# Mutating a minibinder along the sheet edge of a 4'-phosphopantetheinyl transferase

The binder covers the exposed edge of a β-sheet, the face of a helix beside it and the nearby N-terminus of its target, a 4'-phosphopantetheinyl transferase superfamily protein from Actinomycetota. Much of this surface is nonpolar, with charged side chains along its rim. Every structure here, and the effect of every sequence change, is inferred by computation rather than measured.

Target sequence: MRDVLARTPGMIDRLFCSGEQAYAETSADPARPYAARFAAKEAVLKSLGLGLGGMRFTEIEVVRFADGHPELVLHGEAADVAKTHGAGRFLISLSHTDTLAQAMVVALAS

Starting binder, 65 residues: SRKELREAVKKAVEILKKIAEENGGEVERYPKEGEATVEFTIKKSDFLTMTFHFLLIDDEEEEEQ

The two are predicted to dock like this:
């Protein structure tokens, strides 16, 4: 992940909305929060049986609240696609080690 | 490392299989070698799917074609 973001101009802007970028850039190592968010977006697509073109990644936002818990917020077309596929709500858990990022996503009807 | 990734994926598969057995769900697709995703569907209650996705933050041999 780190190398892909560093080597590919504009990749960060294609994958992460401004709110996610603002959060990630507060970290001593932004590659970690970026990797966790990418993992979450991938998990959202797979939870609906979608491939890479199924949603715009900037429309799948991981939001951090003041108490530190994350939530998924889907915007625009991504919200419509999720609804069409029967998902009314998403739950999320994020974690990482020094080398591995992980996300768990639960897609719910309501 | 890739060893850590494989180990995490194996543990996620074990966890989801136990959840499936306890709740009448099923692991929808087992990860292929090199895949970093474990996907599981529960049809009971409010769940539609449960998906784990793992990613190496640093991997010297990770390349997209």
């Amino acid at each position: 992940m780190r190398d892909v973001l560093a080597r590919t101009p504009g990749m960060i802007d294609r994958l992460f909305c401004s709110g996610e970028q603002a959060y990630a850039e507060t970290s001593a190592d932004p590659a970690r929060p970026y990797a966790a968010r990418f993992a979450a977006k991938e998990a959202v697509l797979k939870s609906l049986g979608l491939g890479l073109g199924g949603m715009r990644f900037t429309e799948i936002e991981v939001v951090r609240f003041a108490d530190g818990h994350p939530e998924l917020v889907l915007h625009g077309e991504a919200a419509d696609v999720a609804k069409t596929h029967g998902a009314g709500r998403f739950l999320i858990s994020l974690s990482h080690t020094d080398t591995l990022a992980q996300a768990m996503v639960v897609a719910l009807a309501s | 490392s890739r060893k850590e990734l494989r180990e995490a994926v194996k543990k996620a598969v074990e966890i989801l299989k136990k959840i499936a057995e306890e709740n009448g769900g099923e692991v929808e697709r087992y990860p292929k070698e090199g895949e970093a995703t474990v996907e599981f569907t529960i049809k009971k209650s409010d769940f539609l799917t449960m998906t784990f996705h793992f990613l190496l933050i640093d991997d010297e041999e990770e390349e997209e074609q």

In the starting model, the binder's third strand, residues 48 to 56, pairs with the target strand through backbone hydrogen bonds to Ala101, Ala103, Val105 and Ala107. Its side chains alternate between two surfaces. Binder Thr49, Thr51, His53 and Leu55 face the target helix, while Met50, Phe52 and Phe54 lie across the target sheet.

Each design is compared with the baseline, the best design up to that point. All mutations are in the binder.

## Design 1: Leu55Val

Leu55Val is predicted to be harmless. Binder Leu55 rests against target Met1, Ala35 and Phe38, and its backbone pairs with target Ala101. Valine keeps all of this and also touches target Ala39. A smaller, strand-friendly hydrocarbon seems to fit here, but it brings no advantage and the baseline stays as it is.

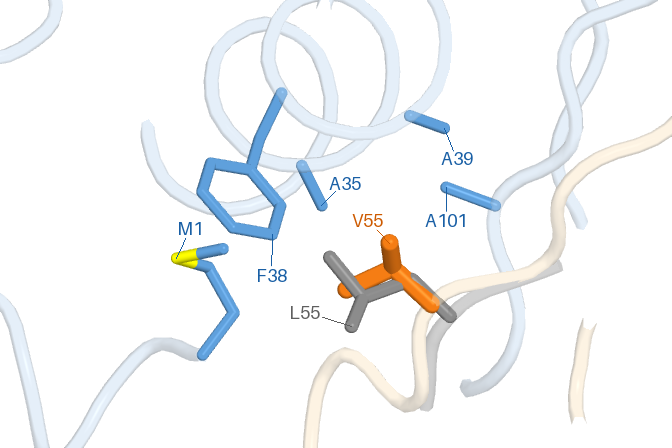
Leu55Val beside target Met1, Ala35, Phe38, Ala39 and Ala101, with the old side chain gray, the new one orange and target residues blue. Each close-up shows one of several predicted models, with close polar atoms joined by dashes; a bond that most other predictions lack is treated as absent in the text.

## Design 2: Ser1Ala/Ala8Arg/Asp58Arg

The prediction for Ser1Ala/Ala8Arg/Asp58Arg is harmful. In the baseline, binder Ser1 and Ala8 only graze target Thr99 and Leu100, respectively, while binder Asp58 forms a salt bridge with target Arg2. The mutant cannot be placed reliably on the target. Turning that salt bridge into a meeting of positive charges is a plausible cause, although a bulky arginine near target Leu100 could also contribute.

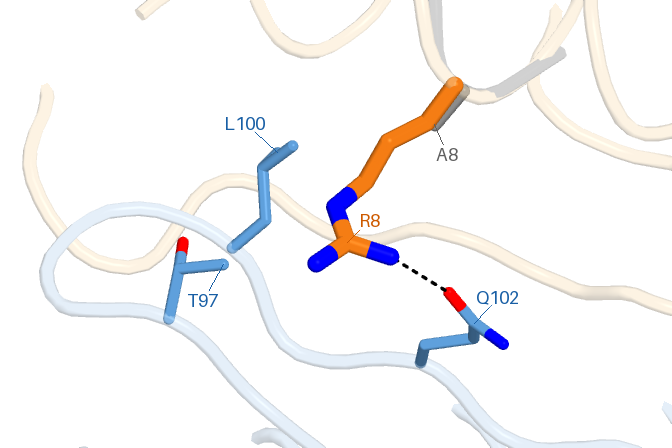
Ala8Arg with target Thr97, Leu100 and Gln102.

## Design 3: His53Ile

His53Ile comes out as harmless in the prediction. Like histidine, isoleucine lies against Ala39, Glu42 and Ala43 of the target helix and keeps the backbone bond to target Ala103. The imidazole ring therefore appears dispensable, provided its replacement can cover the small alanine side chains. With nothing gained, the baseline retains His53.

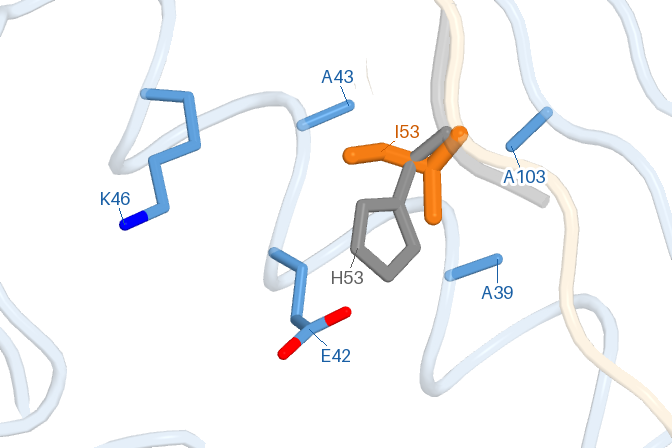
His53Ile with target Ala39, Glu42, Ala43, Lys46 and Ala103.

## Design 4: Phe47Tyr/Phe54Ile/Leu55His

Together, Phe47Tyr/Phe54Ile/Leu55His are predicted to be harmful. Binder Phe47 normally covers target Val106 and Leu108, Phe54 covers target Leu100 and Gln102, and Leu55 sits by target Met1, Ala35 and Phe38. The mutations add polarity at both ends of the strand and remove an aromatic ring. No dependable bound model emerges, so the cost cannot be assigned to any one of them.

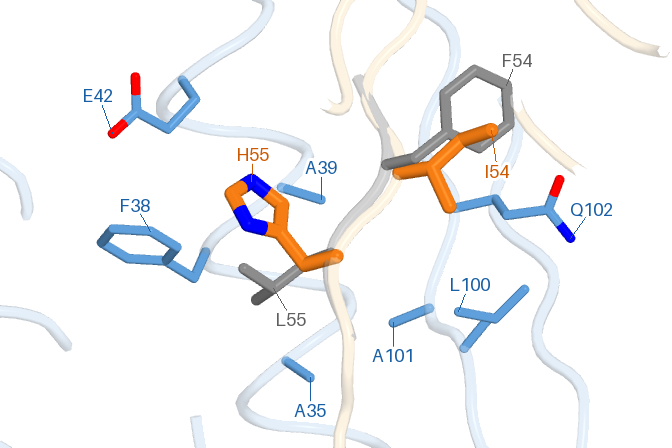
Leu55His and Phe54Ile with target Ala35, Phe38, Ala39, Glu42, Leu100, Ala101 and Gln102.

## Design 5: Leu56Ile

Leu56Ile is predicted to be very harmful. Binder Leu56 holds target Met1 through a backbone hydrogen bond, which isoleucine could in principle also make, yet the mutant has no well-defined position on the target. The contacts do not explain this. Branching close to the backbone may disturb the end of the strand or the binder's own packing.

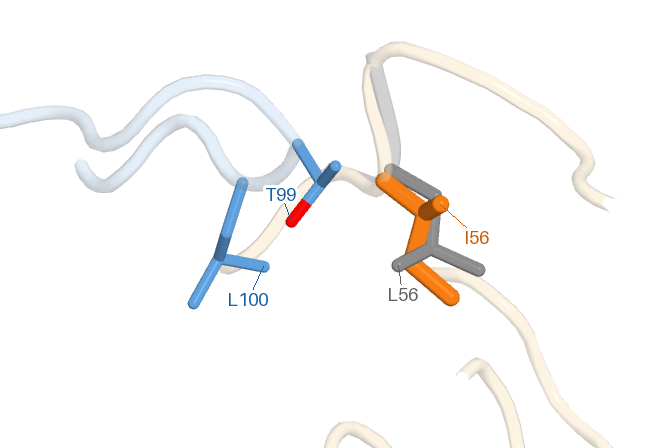
Leu56Ile with target Thr99 and Leu100.

## Design 6: Glu39Arg

Glu39Arg is predicted to be very helpful. Glu39, on the binder's second strand, only brushes target Lys46, whereas arginine donates a hydrogen bond to that residue's backbone. Elsewhere, binder Glu4 gains a hydrogen bond to target Thr97 and contact with target Leu100, and binder Thr51 settles against target Ser47.

Charge alone would argue against placing arginine near lysine. However, target Lys46 lies near the end of a helix, where backbone carbonyls are available to a long hydrogen-bond donor, and glutamate cannot fill that role. The new bond probably helps seat the whole binder. This design becomes the baseline, and all later designs carry Arg39.

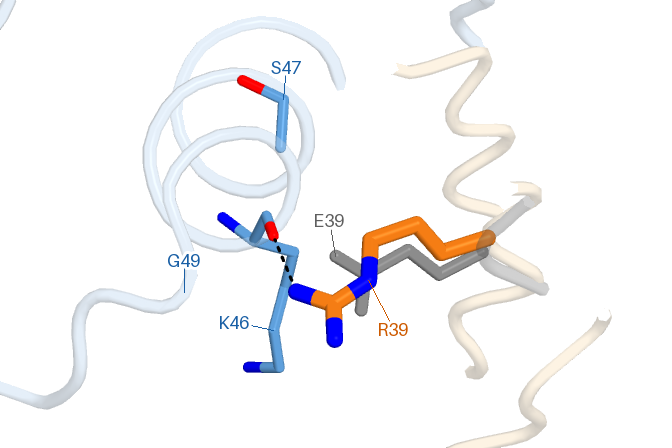
Glu39Arg with target Lys46, Ser47 and Gly49.

## Design 7: Thr51Asp/Leu56Tyr/Ile57Val

A strongly harmful effect is predicted for Thr51Asp/Leu56Tyr/Ile57Val. Binder Asp51 reaches target Lys46, but also brings a charge against target Ala43. Tyr56 lies on target Thr99 and Leu100 and loses the backbone bond to target Met1. Val57 keeps its backbone bonds but, being shorter than isoleucine, no longer reaches target Leu100 and Ala101.

Binder Tyr30 also leaves target Lys46, and binder Asp59 comes close to the like-charged target Asp3. A looser grip around the target's N-terminus is a reasonable explanation, though no mutation is isolated.

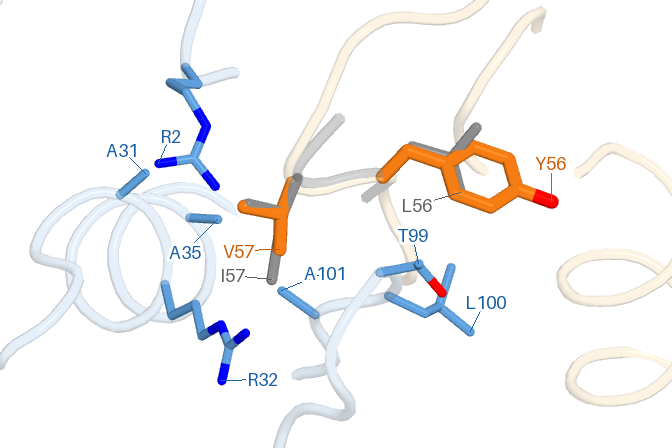
Ile57Val and Leu56Tyr with target Arg2, Ala31, Arg32, Ala35, Thr99, Leu100 and Ala101.

## Design 8: Leu5Thr/Met50Trp/Asp58Val

Leu5Thr/Met50Trp/Asp58Val is predicted to be very harmful. The mutations shorten the binder side chain that covers target Leu100, put a large ring where methionine lies over target Met104 and Val106, and remove the charge that pairs with target Arg2. Any of these could matter, and the model finds no convincing complex in which to tell them apart.

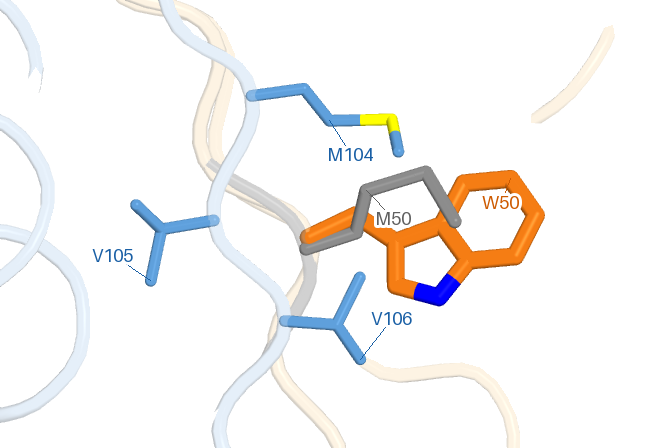
Met50Trp with target Met104, Val105 and Val106.

## Design 9: Leu55Val

On the Arg39 baseline, Leu55Val is predicted to be harmful. The local picture matches design 1: valine retains target Met1, Ala35, Phe38 and Ala101 and adds Ala39. Farther away, binder Tyr30 loses target Lys46, while binder Glu35 moves away from target Glu42, which should if anything relieve repulsion.

The local contacts do not account for the decline. A mutation tolerated in one background can evidently carry a predicted cost in another, and Leu55 remains for now.

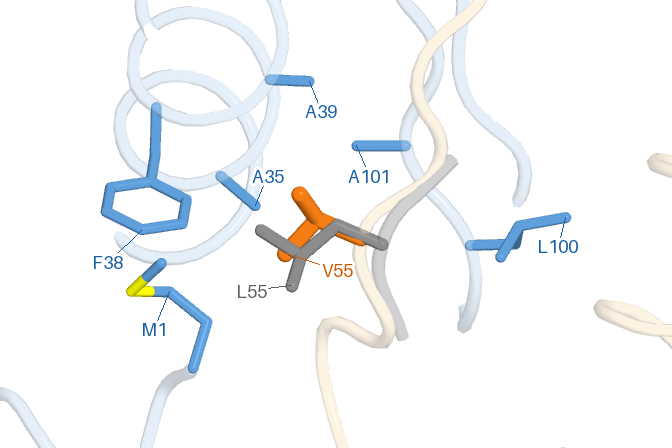
Leu55Val with target Met1, Ala35, Phe38, Ala39, Leu100 and Ala101.

## Design 10: Asp46Met/Leu48Met/Thr49Trp

The model rates Asp46Met/Leu48Met/Thr49Trp as very harmful. Binder position 46 loses its backbone bond to target Ala109, which binder Phe47 takes up while leaving target Val106 and Leu108. Met48 moves onto those residues, giving up leucine's contacts with target Ala87, Ala107 and Ala109. Trp49 extends to target Ala87 but lacks threonine's hydrogen bond to the backbone of target Ser47.

Binder Thr51 now hydrogen-bonds to target Ser47 in place of simple packing. Overall, this end of the strand appears to shift into a poorer arrangement.

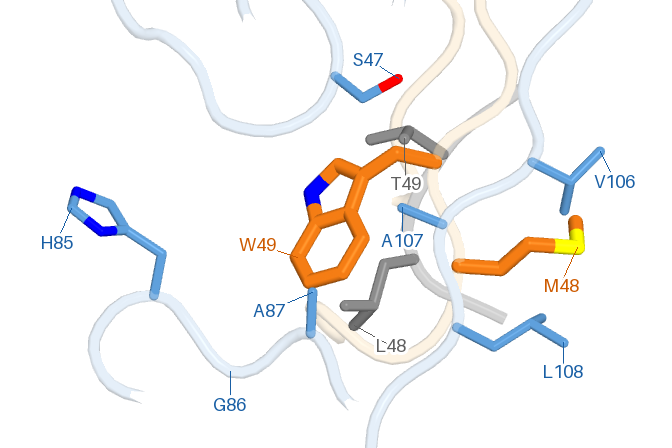
Thr49Trp and Leu48Met with target Ser47, His85, Gly86, Ala87, Val106, Ala107 and Leu108.

## Design 11: His53Gln

His53Gln is predicted to be very harmful. Glutamine touches the same target residues, Ala39, Glu42 and Ala43, and still pairs with target Ala103. The only contact lost is between binder Thr51 and target Ser47, which hardly explains so large an effect.

Isoleucine is tolerated here in design 3, albeit on the earlier baseline. One inference is that the alanine-rich patch accepts a ring or a branched hydrocarbon more readily than a flexible polar amide.

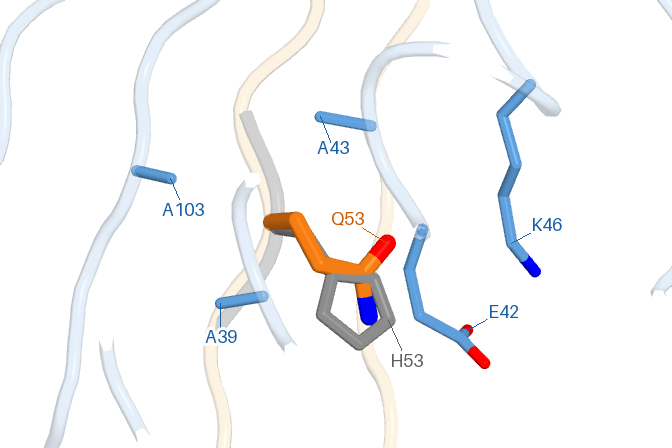
His53Gln with target Ala39, Glu42, Ala43, Lys46 and Ala103.

## Design 12: Glu35Asp/Asp46Glu/Phe52Ser

For Glu35Asp/Asp46Glu/Phe52Ser, the predicted effect is strongly harmful. Binder Asp35 withdraws from the like-charged target Glu42, and Glu46 preserves the backbone bond to target Ala109. Ser52, however, only skims target Gln102, Ala103 and Met104, where phenylalanine rests firmly on Met104.

Binder Glu4 loses target Thr97 and Leu100, and binder Phe54 also leaves Leu100. New contacts from binder Leu55, Leu56 and Asp59 do not compensate. Removal of the central aromatic ring is the leading suspect, but it is not tested alone.

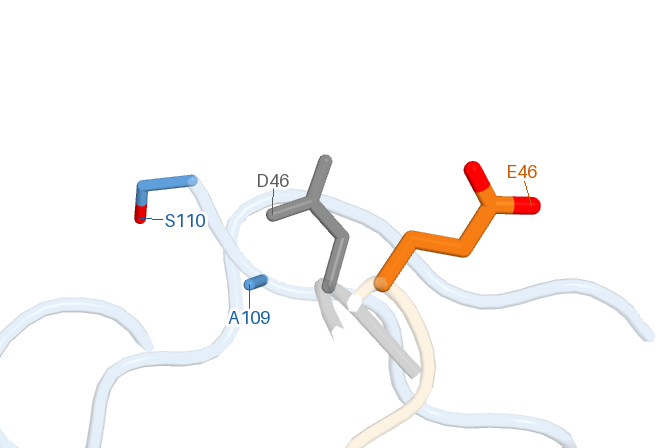
Asp46Glu with target Ala109 and Ser110.

## Design 13: His53Gln/Phe54Leu/Leu56Gln

His53Gln/Phe54Leu/Leu56Gln is predicted to be very harmful. It alters the binder strand where it meets the target helix, target Leu100 and Gln102, and target Met1, and leaves the binding arrangement unresolved. His53Gln is costly enough alone that little can be concluded about the other mutations.

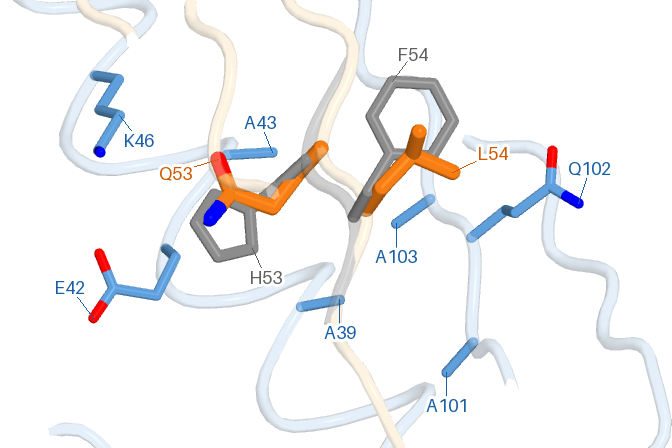
His53Gln and Phe54Leu with target Ala39, Glu42, Ala43, Lys46, Ala101, Gln102 and Ala103.

## Design 14: Ile42Leu/Met50Leu/Leu55Val

In combination, Ile42Leu/Met50Leu/Leu55Val is predicted to be helpful. Binder position 42 has no lasting target contact before or after. Leu50 covers target Met104 and Val106 just as methionine does. Val55 trades target Ala35 for Ala39 while keeping Met1, Phe38 and the backbone bond to Ala101. Binder Thr51 loses target Ser47, so that contact is not needed for a predicted gain.

Because Leu55Val alone is unfavorable on this baseline, the benefit presumably depends on one or both of its partners. Leucine may offer a less flexible fit at position 50, or improve internal packing at 42, but the contacts cannot decide. All three mutations enter the new baseline.

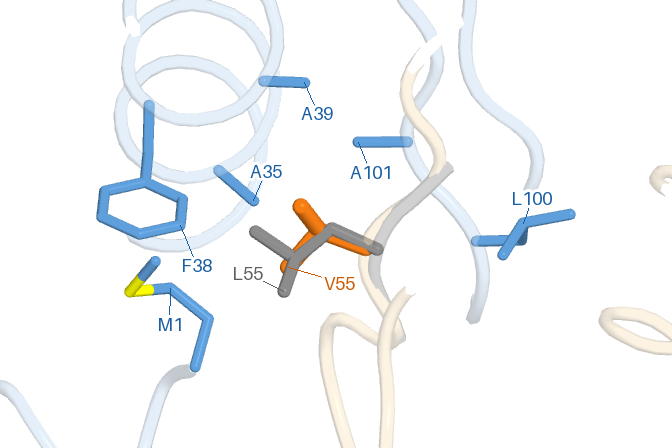
Leu55Val with target Met1, Ala35, Phe38, Ala39, Leu100 and Ala101.

## Design 15: Leu5Arg

Leu5Arg is predicted to be very harmful. From the binder's helix, arginine still touches target Leu100, but it brings a charge to a contact that was purely nonpolar, probably a poor match. At the binder's tail, Asp58 loses its packing against target Arg2 and Asp59 approaches target Asp3, suggesting that the disturbance spreads.

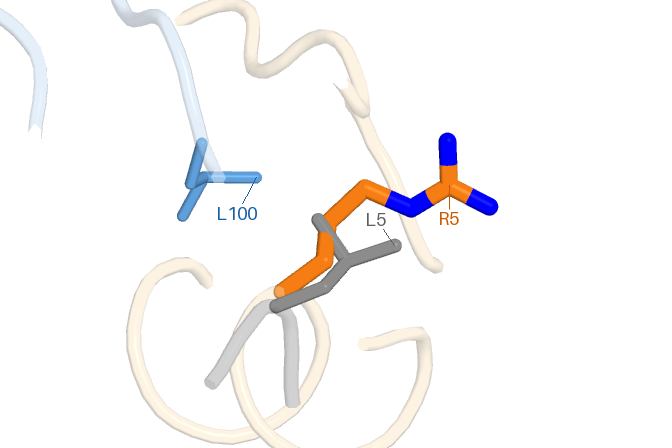
Leu5Arg with target Leu100.

## Design 16: Lys44Ser

The prediction for Lys44Ser is harmless. Neither side chain in this binder loop makes sustained contact with the target, which fits the unchanged outcome. Binder Thr51 regains target Ser47 without an evident benefit, and the baseline keeps Lys44.

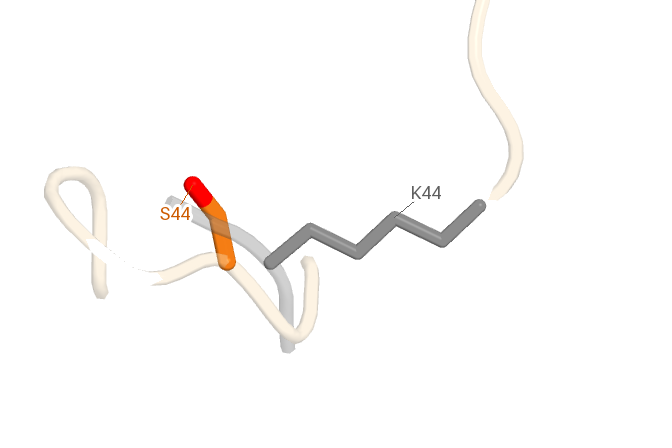
Lys44Ser, with no target residue close enough to be drawn.

## Design 17: Glu14Pro/His53Gln/Glu60Asn

Glu14Pro/His53Gln/Glu60Asn is predicted to be very harmful. Binder positions 14 and 60 stay clear of the target, although proline could disrupt the binder's helix. Gln53 again keeps histidine's contacts, and binder Asp58 loses its packing against target Arg2. The result agrees with design 11, without showing how much is due to glutamine.

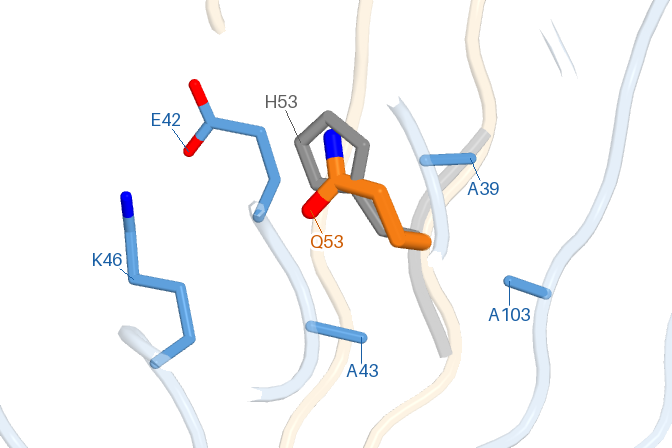
His53Gln with target Ala39, Glu42, Ala43, Lys46 and Ala103.

## The resulting binder

The best design overall is design 14, which carries Glu39Arg/Ile42Leu/Met50Leu/Leu55Val. Its interface is confidently modelled, and it is predicted to be a large improvement on the start.

Final sequence: SRKELREAVKKAVEILKKIAEENGGEVERYPKEGEATVRFTLKKSDFLTLTFHFVLIDDEEEEEQ

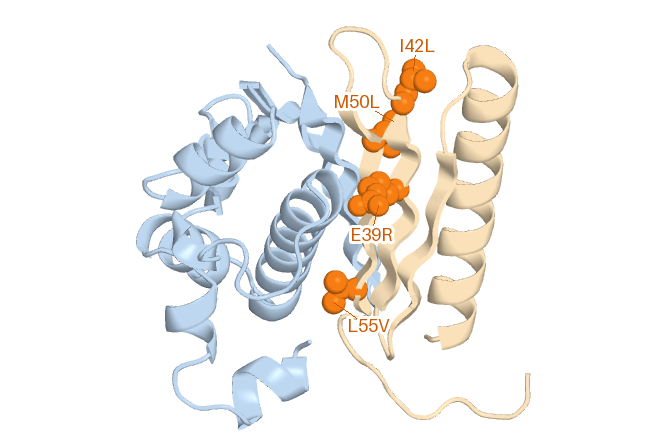
The whole final complex, with the target pale blue, the binder pale orange and the side chains that differ from the start as orange spheres.

## What this target wants from a binder

The predictions favor a strand paired along target Ala101 to Ala107 and held at both ends. At one end, binder Asp46 bonds to target Ala109 and Ser110, with Leu48 filling the adjacent nonpolar site. At the other, binder Leu56 and Ile57 bond to the target's N-terminal backbone, and Asp58 pairs with target Arg2.

Over the target sheet, the favored designs keep hydrophobic side chains: phenylalanine at binder positions 47, 52 and 54, leucine or methionine at 50, and leucine at 5 and 56. Facing the target helix, they have threonine at 49 and 51, histidine at 53 (isoleucine is tolerated in the starting background), and leucine or valine at 55, depending on the other mutations. The clearest single predicted gain is arginine at binder position 39, donating a hydrogen bond to the backbone of target Lys46.

Single mutations argue against arginine at binder position 5, glutamine at 53 and isoleucine at 56. Combined mutations suggest, less firmly, avoiding small or polar replacements for the sheet-facing rings, tryptophan at 49 or 50, and loss of the acid at 58. Keeping the same target neighbors is not enough, since the predictions also depend on side-chain shape, polarity and the surrounding sequence.